Substitutions in a minibinder against a DUF86 protein

How does a small protein cover a hydrophobic patch bordered by charges of both signs? Burying nonpolar side chains is generally favorable, but a charged group taken out of water needs a new partner. That is the problem posed by a largely helical site on the target, a DUF86 domain-containing protein from Hyphomicrobiales.

Target sequence: MAREFRHALGDTLEAIAGIERATTGKSFEDYQSDWLLKHAVQRAIEIISEASRALPEDVKAIRPEVPWPQVRTIGNVLRHEYHGLSDRIIWGVVIDELPALKMAILVLNEKFGSP

Starting binder sequence: SRERRAREDIERMLRSGKRYSYTTMILFLMSKFGFPIREAYELLLEILEDNPELGYAEAIALIREAAQ

Backbone model:
Amino acid sequence: MAREFRHALGDTLEAIAGIERATTGKSFEDYQSDWLLKHAVQRAIEIISEASRALPEDVKAIRPEVPWPQVRTIGNVLRHEYHGLSDRIIWGVVIDELPALKMAILVLNEKFGSP
Amino acid sequence: SRERRAREDIERMLRSGKRYSYTTMILFLMSKFGFPIREAYELLLEILEDNPELGYAEAIALIREAAQ
């Protein structure tokens, strides 16, 4: 249990870092028009969603400002909704939600992560 | 009804003292209540327009643009 969710914290940080590298300096229009970028970001968000399912409830409770239920289910929601509207939701997650999630995961990683 | 329960929950979130992005609220409507994405956008827009005192004018503009 403890070892398993520690890896999930690392997986989350790696996925966020990948999204950051790929999206820095880009607009929504850049994102929307870039087929490869869209698939990479969507996959990275799915990784984040999958990793969140490994986190125990008491660990998530340390950072209650994170909308953990939405984090857990976003991958499934986006797979079922394939319209131009999903591009805006994914981009909104990148711009508006990932920075706060990153800070929360860094705090949890400092507390529970270790060699 | 599903729509009425969803509206009550969103309005409770809006009045909770915590600030939610429109993206979080759309995902909430889709994940908890099963609304398709277009219906979630339309419902959220209606709720925000019905509660102008809450200061979501920028979100309203973004939602209107996205729904086109």

All structures and binding outcomes here are computed, and none is measured.

The binder has 68 residues, so every higher residue number below belongs to the target. Initially, binder I26, L27 and M30 in helix 2, with I37, R38 and Y41 in helix 3, cover the target's I74, V77, L85 and I89. Around them, binder S21 and T24 hydrogen-bond to target E97, and E65 in helix 4 pairs with target R88. Each trial modifies the parent, the best design so far, and is compared with it.

What does removing a hydroxyl from helix 3 with Y41F do?

Result: It is predicted to improve binding and is carried forward. Both rings rest against target L85 and I89, so the likely benefit is that a polar group no longer sits beside these nonpolar side chains.

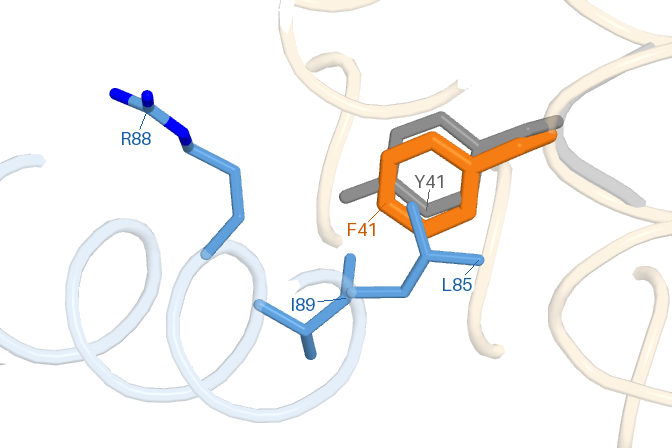
Y41F beside target L85, R88 and I89, with the old side chain gray, the new one orange and target residues blue. The close-ups each come from a single predicted structure, whose polar contacts are dashed; the text goes by what most predictions agree on, which may be fewer bonds.

What follows from I26L in helix 2 together with L62G in helix 4?

Result: The variant ranks far lower, and its position on the target is uncertain. In the parent, I26 meets target I89 and L62 grazes R88. Leucine may fit differently, or glycine may loosen its helix, but the trial cannot separate these effects.

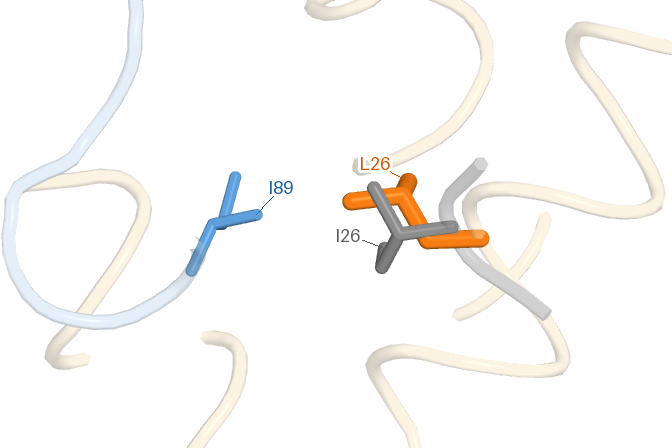
I26L beside target I89.

How do L62I and A67L, both in helix 4, fare?

Result: This design is expected to be a far stronger binder and becomes the parent. Marginal contacts become real packing, I62 against target R88 and L67 against L85. Binder Y22, T23 and S31 also gain contacts with target R88, V93 and T73, respectively. The whole interface seems to seat better, though neither substitution can be credited alone.

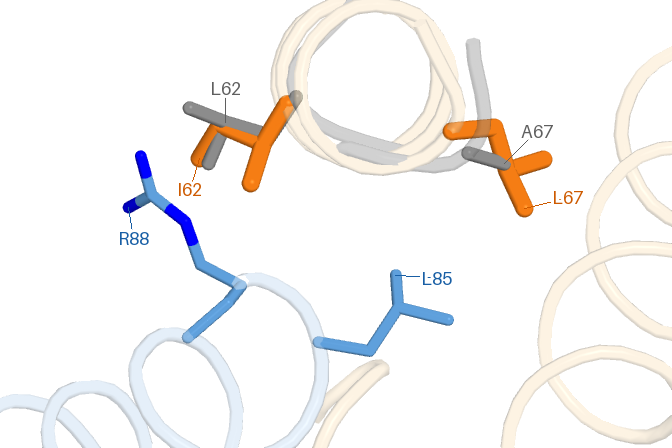
L62I and A67L with target L85 and R88.

What if L67Y places an aromatic ring near the binder's end?

Result: It is predicted to bind far worse. Tyrosine hardly reaches target L85, where leucine fits snugly, and binder I37 and F41 lose touch with target S86 and R88. A flat ring may be the wrong shape for this space.

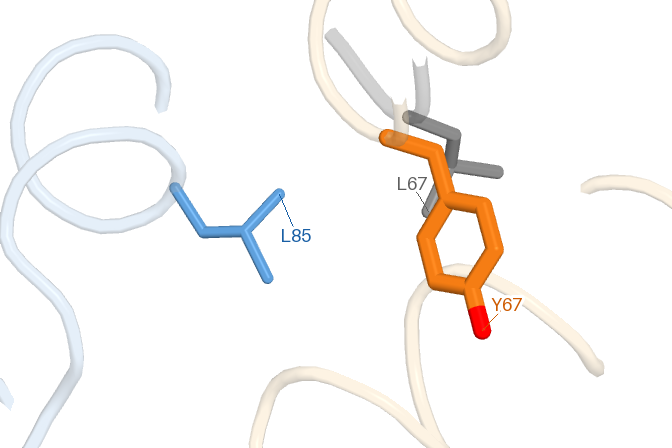
L67Y next to target L85.

How does helix 2 respond to L27F?

Result: The design ranks far lower. Leucine contacts target Q70, I74, V77 and I89, while phenylalanine exchanges V77 for V93. Binder T23 gains target I89, but S31 loses T73, suggesting that the larger side chain disturbs how the helix lies.

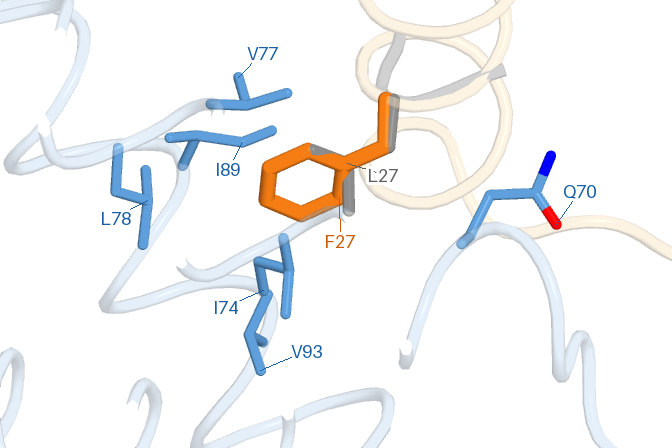
L27F among target Q70, I74, V77, I89 and V93.

What about S21N in the loop and Y22R at the start of helix 2?

Result: The pair is predicted to impair binding. N21 preserves the hydrogen bond to target E97 and adds contact with D96. However, tyrosine's packing against target R88 gives way to one positive charge near another, making repulsion a plausible cause.

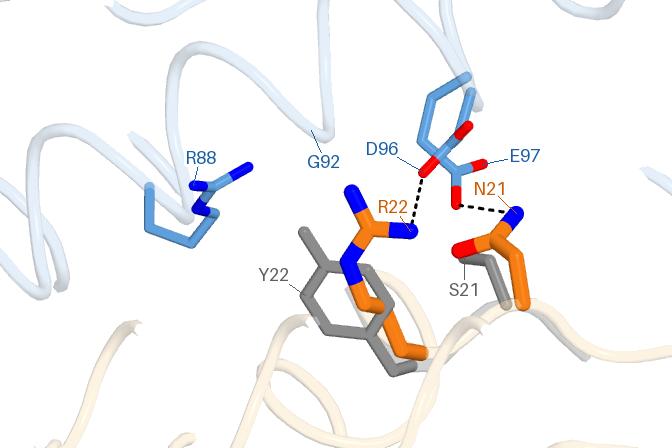
S21N and Y22R with target R88, D96 and E97.

What happens when Y22P accompanies I37N in helix 3?

Result: A much weaker binder is expected. Proline gives up the contact with target R88, and binder L67 loses L85. Position 37 shifts from target L85 and S86 to L85 and I89, placing a polar amide against hydrocarbon. Either substitution could be costly.

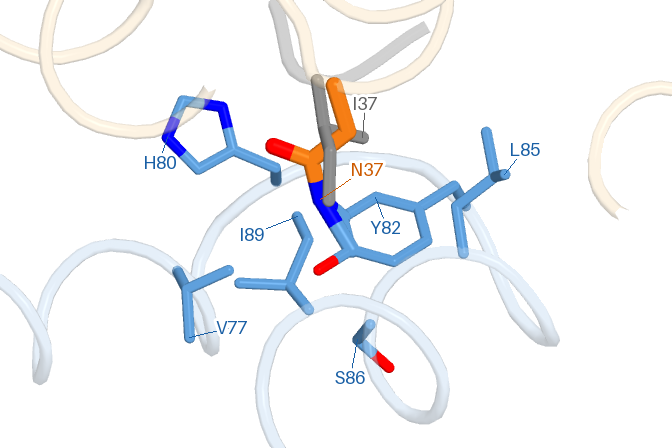
I37N near target L85, S86 and I89.

How does S21N fare alongside I26W?

Result: The variant ranks far lower, with no reliable bound arrangement to inspect. The parent's S21 bonds to target E97, and its I26 lies against I89. Since N21 allows a defined complex when paired with R22, suspicion falls on the bulky tryptophan, without proof.

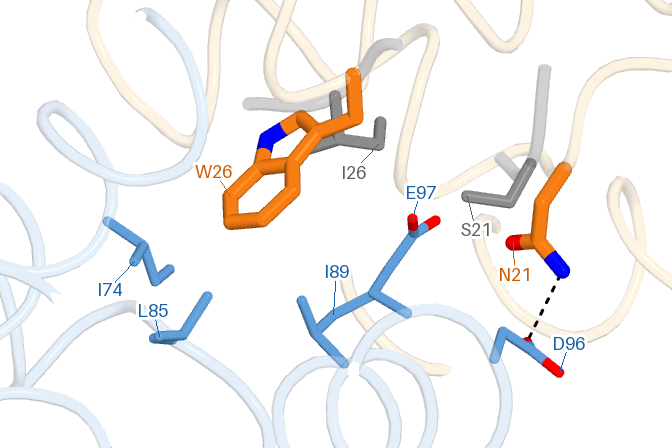
I26W and S21N with target I74, L85, I89, D96 and E97.

What comes of M30H in helix 2 with I37A in helix 3?

Result: The design is predicted to bind worse. Histidine keeps methionine's contact with target V77. A37 retains L85, loses S86 and gains a backbone hydrogen bond to E81. That bond may not repay the loss of hydrophobic bulk at these positions.

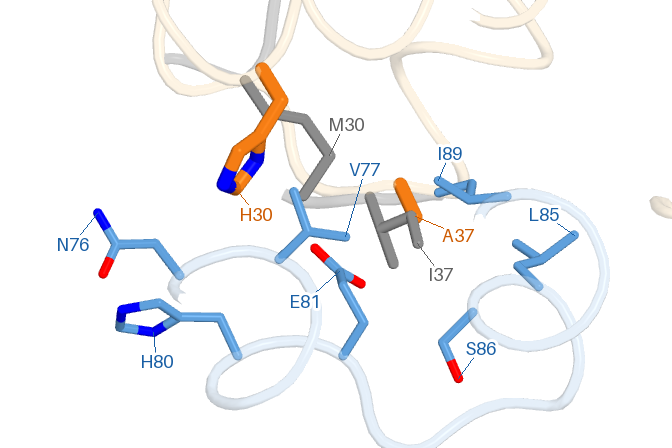
M30H and I37A near target V77, E81, L85 and S86.

And S31A in helix 2 with R38F in helix 3?

Result: Together they are predicted to impair binding greatly. Alanine stays against target T73 but cannot form serine's hydrogen bond to Q70. Phenylalanine, like arginine, contacts target L85, while binder I37 loses S86. These modest changes do not fully explain so large a drop.

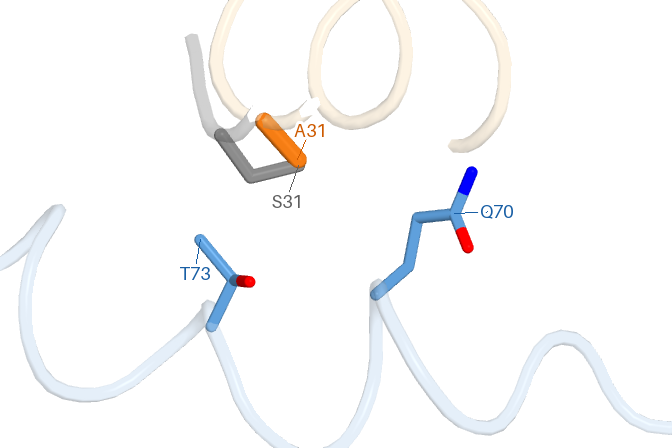
S31A beside target Q70 and T73.

What do T24A and M30L, both in helix 2, do?

Result: The design ranks higher and becomes the parent. The contacts do not explain why. A24 gives up the hydrogen bond to target E97, and L30 only brushes V77 and I89, whereas methionine rests on V77. Binder S31 also loses its bond to Q70, and I37 its contact with S86. Alanine favors helices more than threonine does, which might contribute.

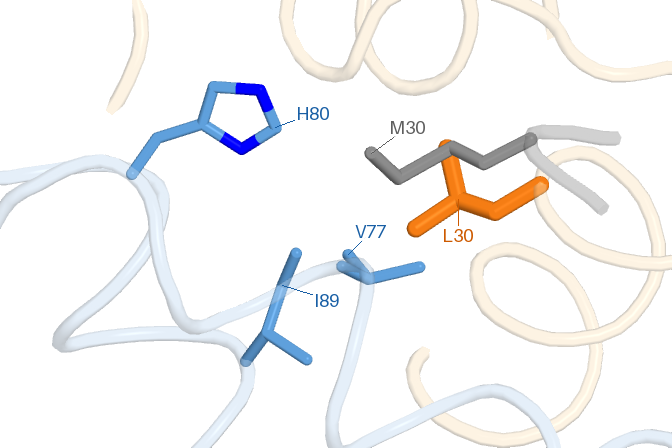
M30L near target V77, H80 and I89.

What does proline do at the start of helix 3, in I37P?

Result: Predicted binding is about unchanged, and the parent stays. Proline keeps target L85 and I89 and trades V77 for Y82. Binder T23 gains a hydrogen bond to D96 as Y22 loses R88. Proline is nonpolar and often tolerated in a helix's first turn, which may let it stand in here.

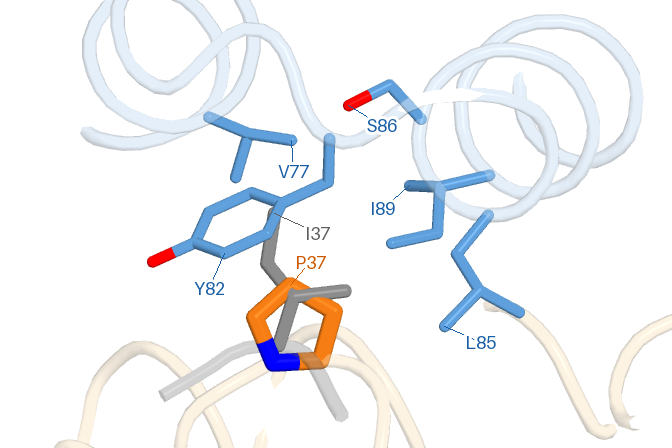
I37P among target V77, Y82, L85 and I89.

How does L27F behave in this parent when joined by S31K?

Result: The variant is expected to be a far weaker binder. L27 now contacts only target Q70, while F27 also reaches I74, V77, I89 and V93, and binder Y22 and E65 gain polar links to R88. Lysine leaves serine's partners, Q70 and T73, for P69, close to the positive R72. Crowding, repulsion or both may outweigh the added contacts.

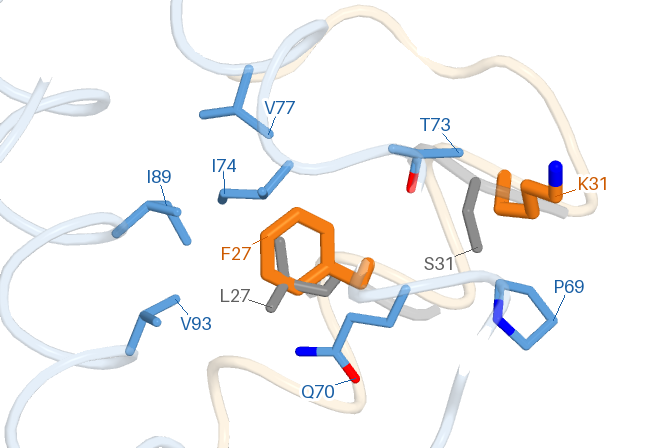
L27F and S31K with target P69, Q70, T73, I74 and V93.

What if L30K introduces a charge into helix 2?

Result: It ranks lower. Where leucine makes only glancing contact, lysine lies against target V77 and forms a salt bridge with E81. The backbone of binder I37 also bonds to E81, but A66 loses R88. The salt bridge may not offset the cost of partly dehydrating lysine.

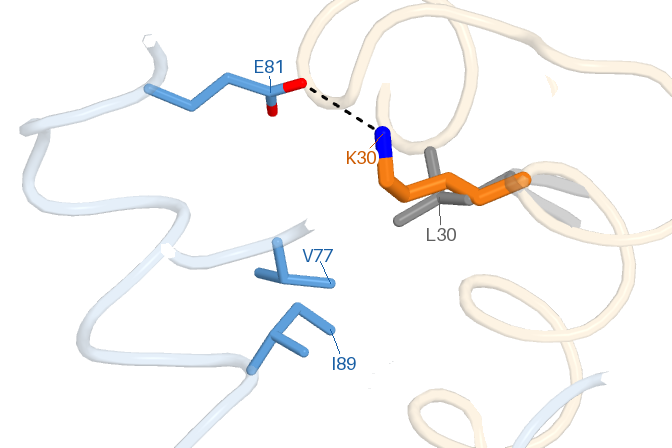
L30K with target V77, E81 and I89.

What if R38L instead removes a charge from helix 3?

Result: It is predicted to bind much worse. Arginine leans on target L85, whereas leucine finds no lasting partner. The binder shifts, separating its S31 from Q70 and its A66 from R88. Arginine apparently helps set the binder's orientation.

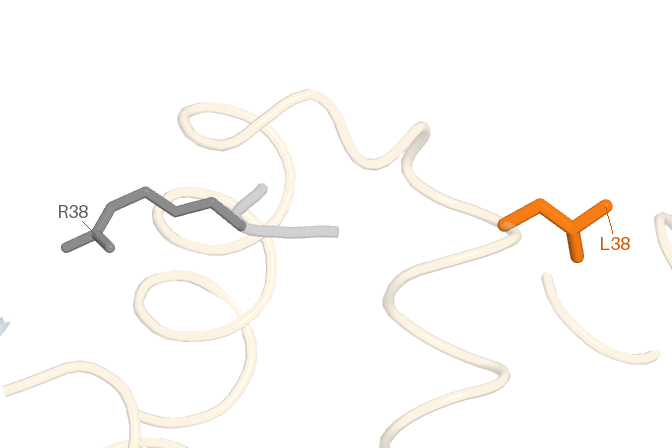
R38L, with the old binder overlaid on the new pose and no target residue near enough to draw.

How do F28L in helix 2 and I62Y in helix 4 compare with the parent?

Result: A weaker binder is expected. Position 28 skims target Q70 either way. Y62 keeps the packing on target R88 and adds a hydrogen bond, while binder Y22 trades its packing there for a bond to R88's backbone. That trade, or altered packing within the binder, could be responsible.

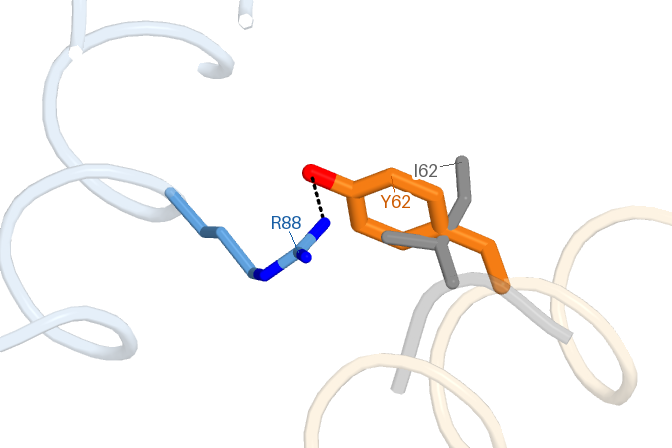
I62Y beside target R88.

What does tryptophan do in helix 4, as L67W?

Result: It is predicted to impair binding severely. Contact with target L85 persists, and binder Y22 and E65 gain polar links to R88, so the contacts offer no clear explanation. As with tyrosine, the ring may fit less comfortably than leucine.

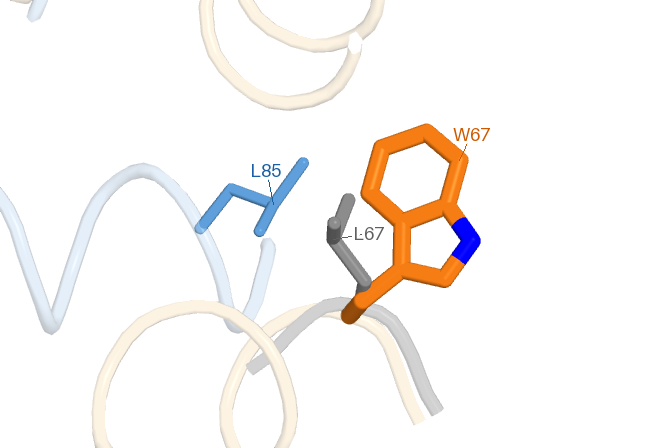
L67W beside target L85.

What about phenylalanine in both helices 2 and 4, through L30F and L67F?

Result: The design ranks far lower. F30 turns a light touch into packing against target N76 and V77, and F67 stays on L85. The outcome agrees with the other aromatics at position 67, although F30 may share the blame.

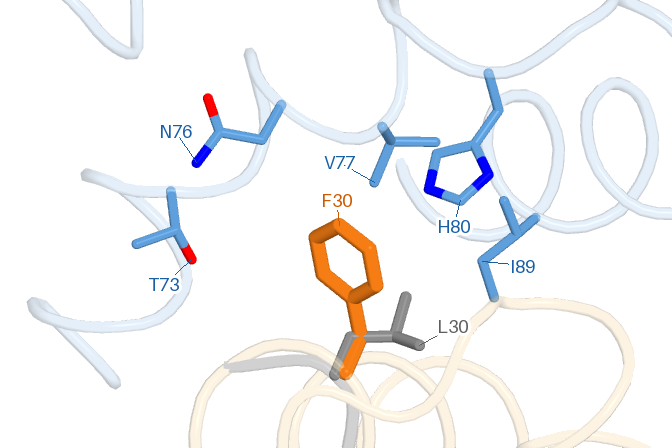
L30F near target T73, N76 and V77.

How does L27G in helix 2 combine with A66E in helix 4?

Result: The variant is predicted to bind far worse. E66 keeps alanine's contact with target R88, adds a salt bridge to it and reaches L85. Glycine, however, nearly loses Q70, and binder S21, Y22 and T23 lose their links to E97, R88 and V93. Removing leucine plausibly unsettles helix 2.

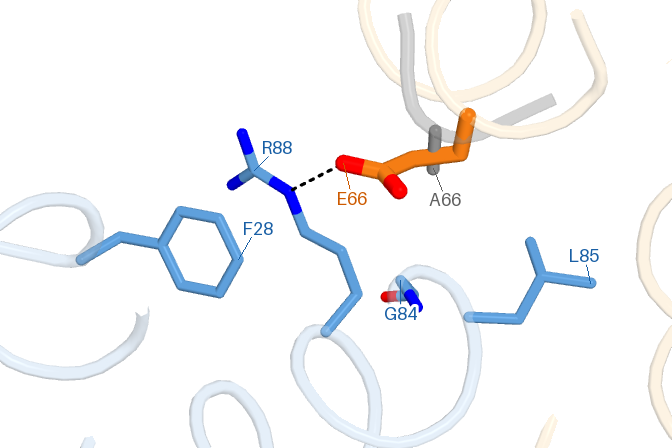
A66E near target G84, L85 and R88.

The best design overall carries T24A, M30L, Y41F, L62I and A67L. It ranks far higher than the start, and its interface is predicted with confidence.

Final binder sequence: SRERRAREDIERMLRSGKRYSYTAMILFLLSKFGFPIREAFELLLEILEDNPELGYAEAIAIIREALQ

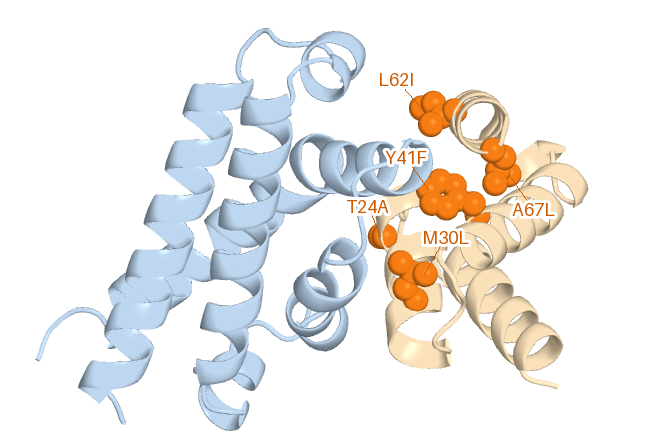
The final complex, with the target pale blue, the binder pale orange and side chains that differ from the start as orange spheres.

What, then, does this target want? The predictions favor closely fitted nonpolar side chains over target L85 and I89: phenylalanine at binder position 41, leucine at 67, isoleucine or proline at 37, and the original isoleucine at 26, which is varied only in pairs. Arginine is preferred at 38, even though its partner is the hydrophobic L85. Target R88 serves as a packing surface for binder Y22, F41, I62 and A66.

Along helix 2, the favored design has leucine at 27 and a small serine at 31 near target Q70, T23 against G92 and V93, and A24 together with L30. In the preceding loop, S21 keeps its hydrogen bond to target E97.

The predictions disfavor aromatics at binder position 67, phenylalanine at 27, lysine at 30 and leucine at 38. Paired substitutions also caution against glycine within the helices and positive charges near target R72 or R88. Added hydrogen bonds and salt bridges repeatedly appear in lower-ranked designs, so modelled binding at this site seems to depend more on side-chain fit than on extra polar links.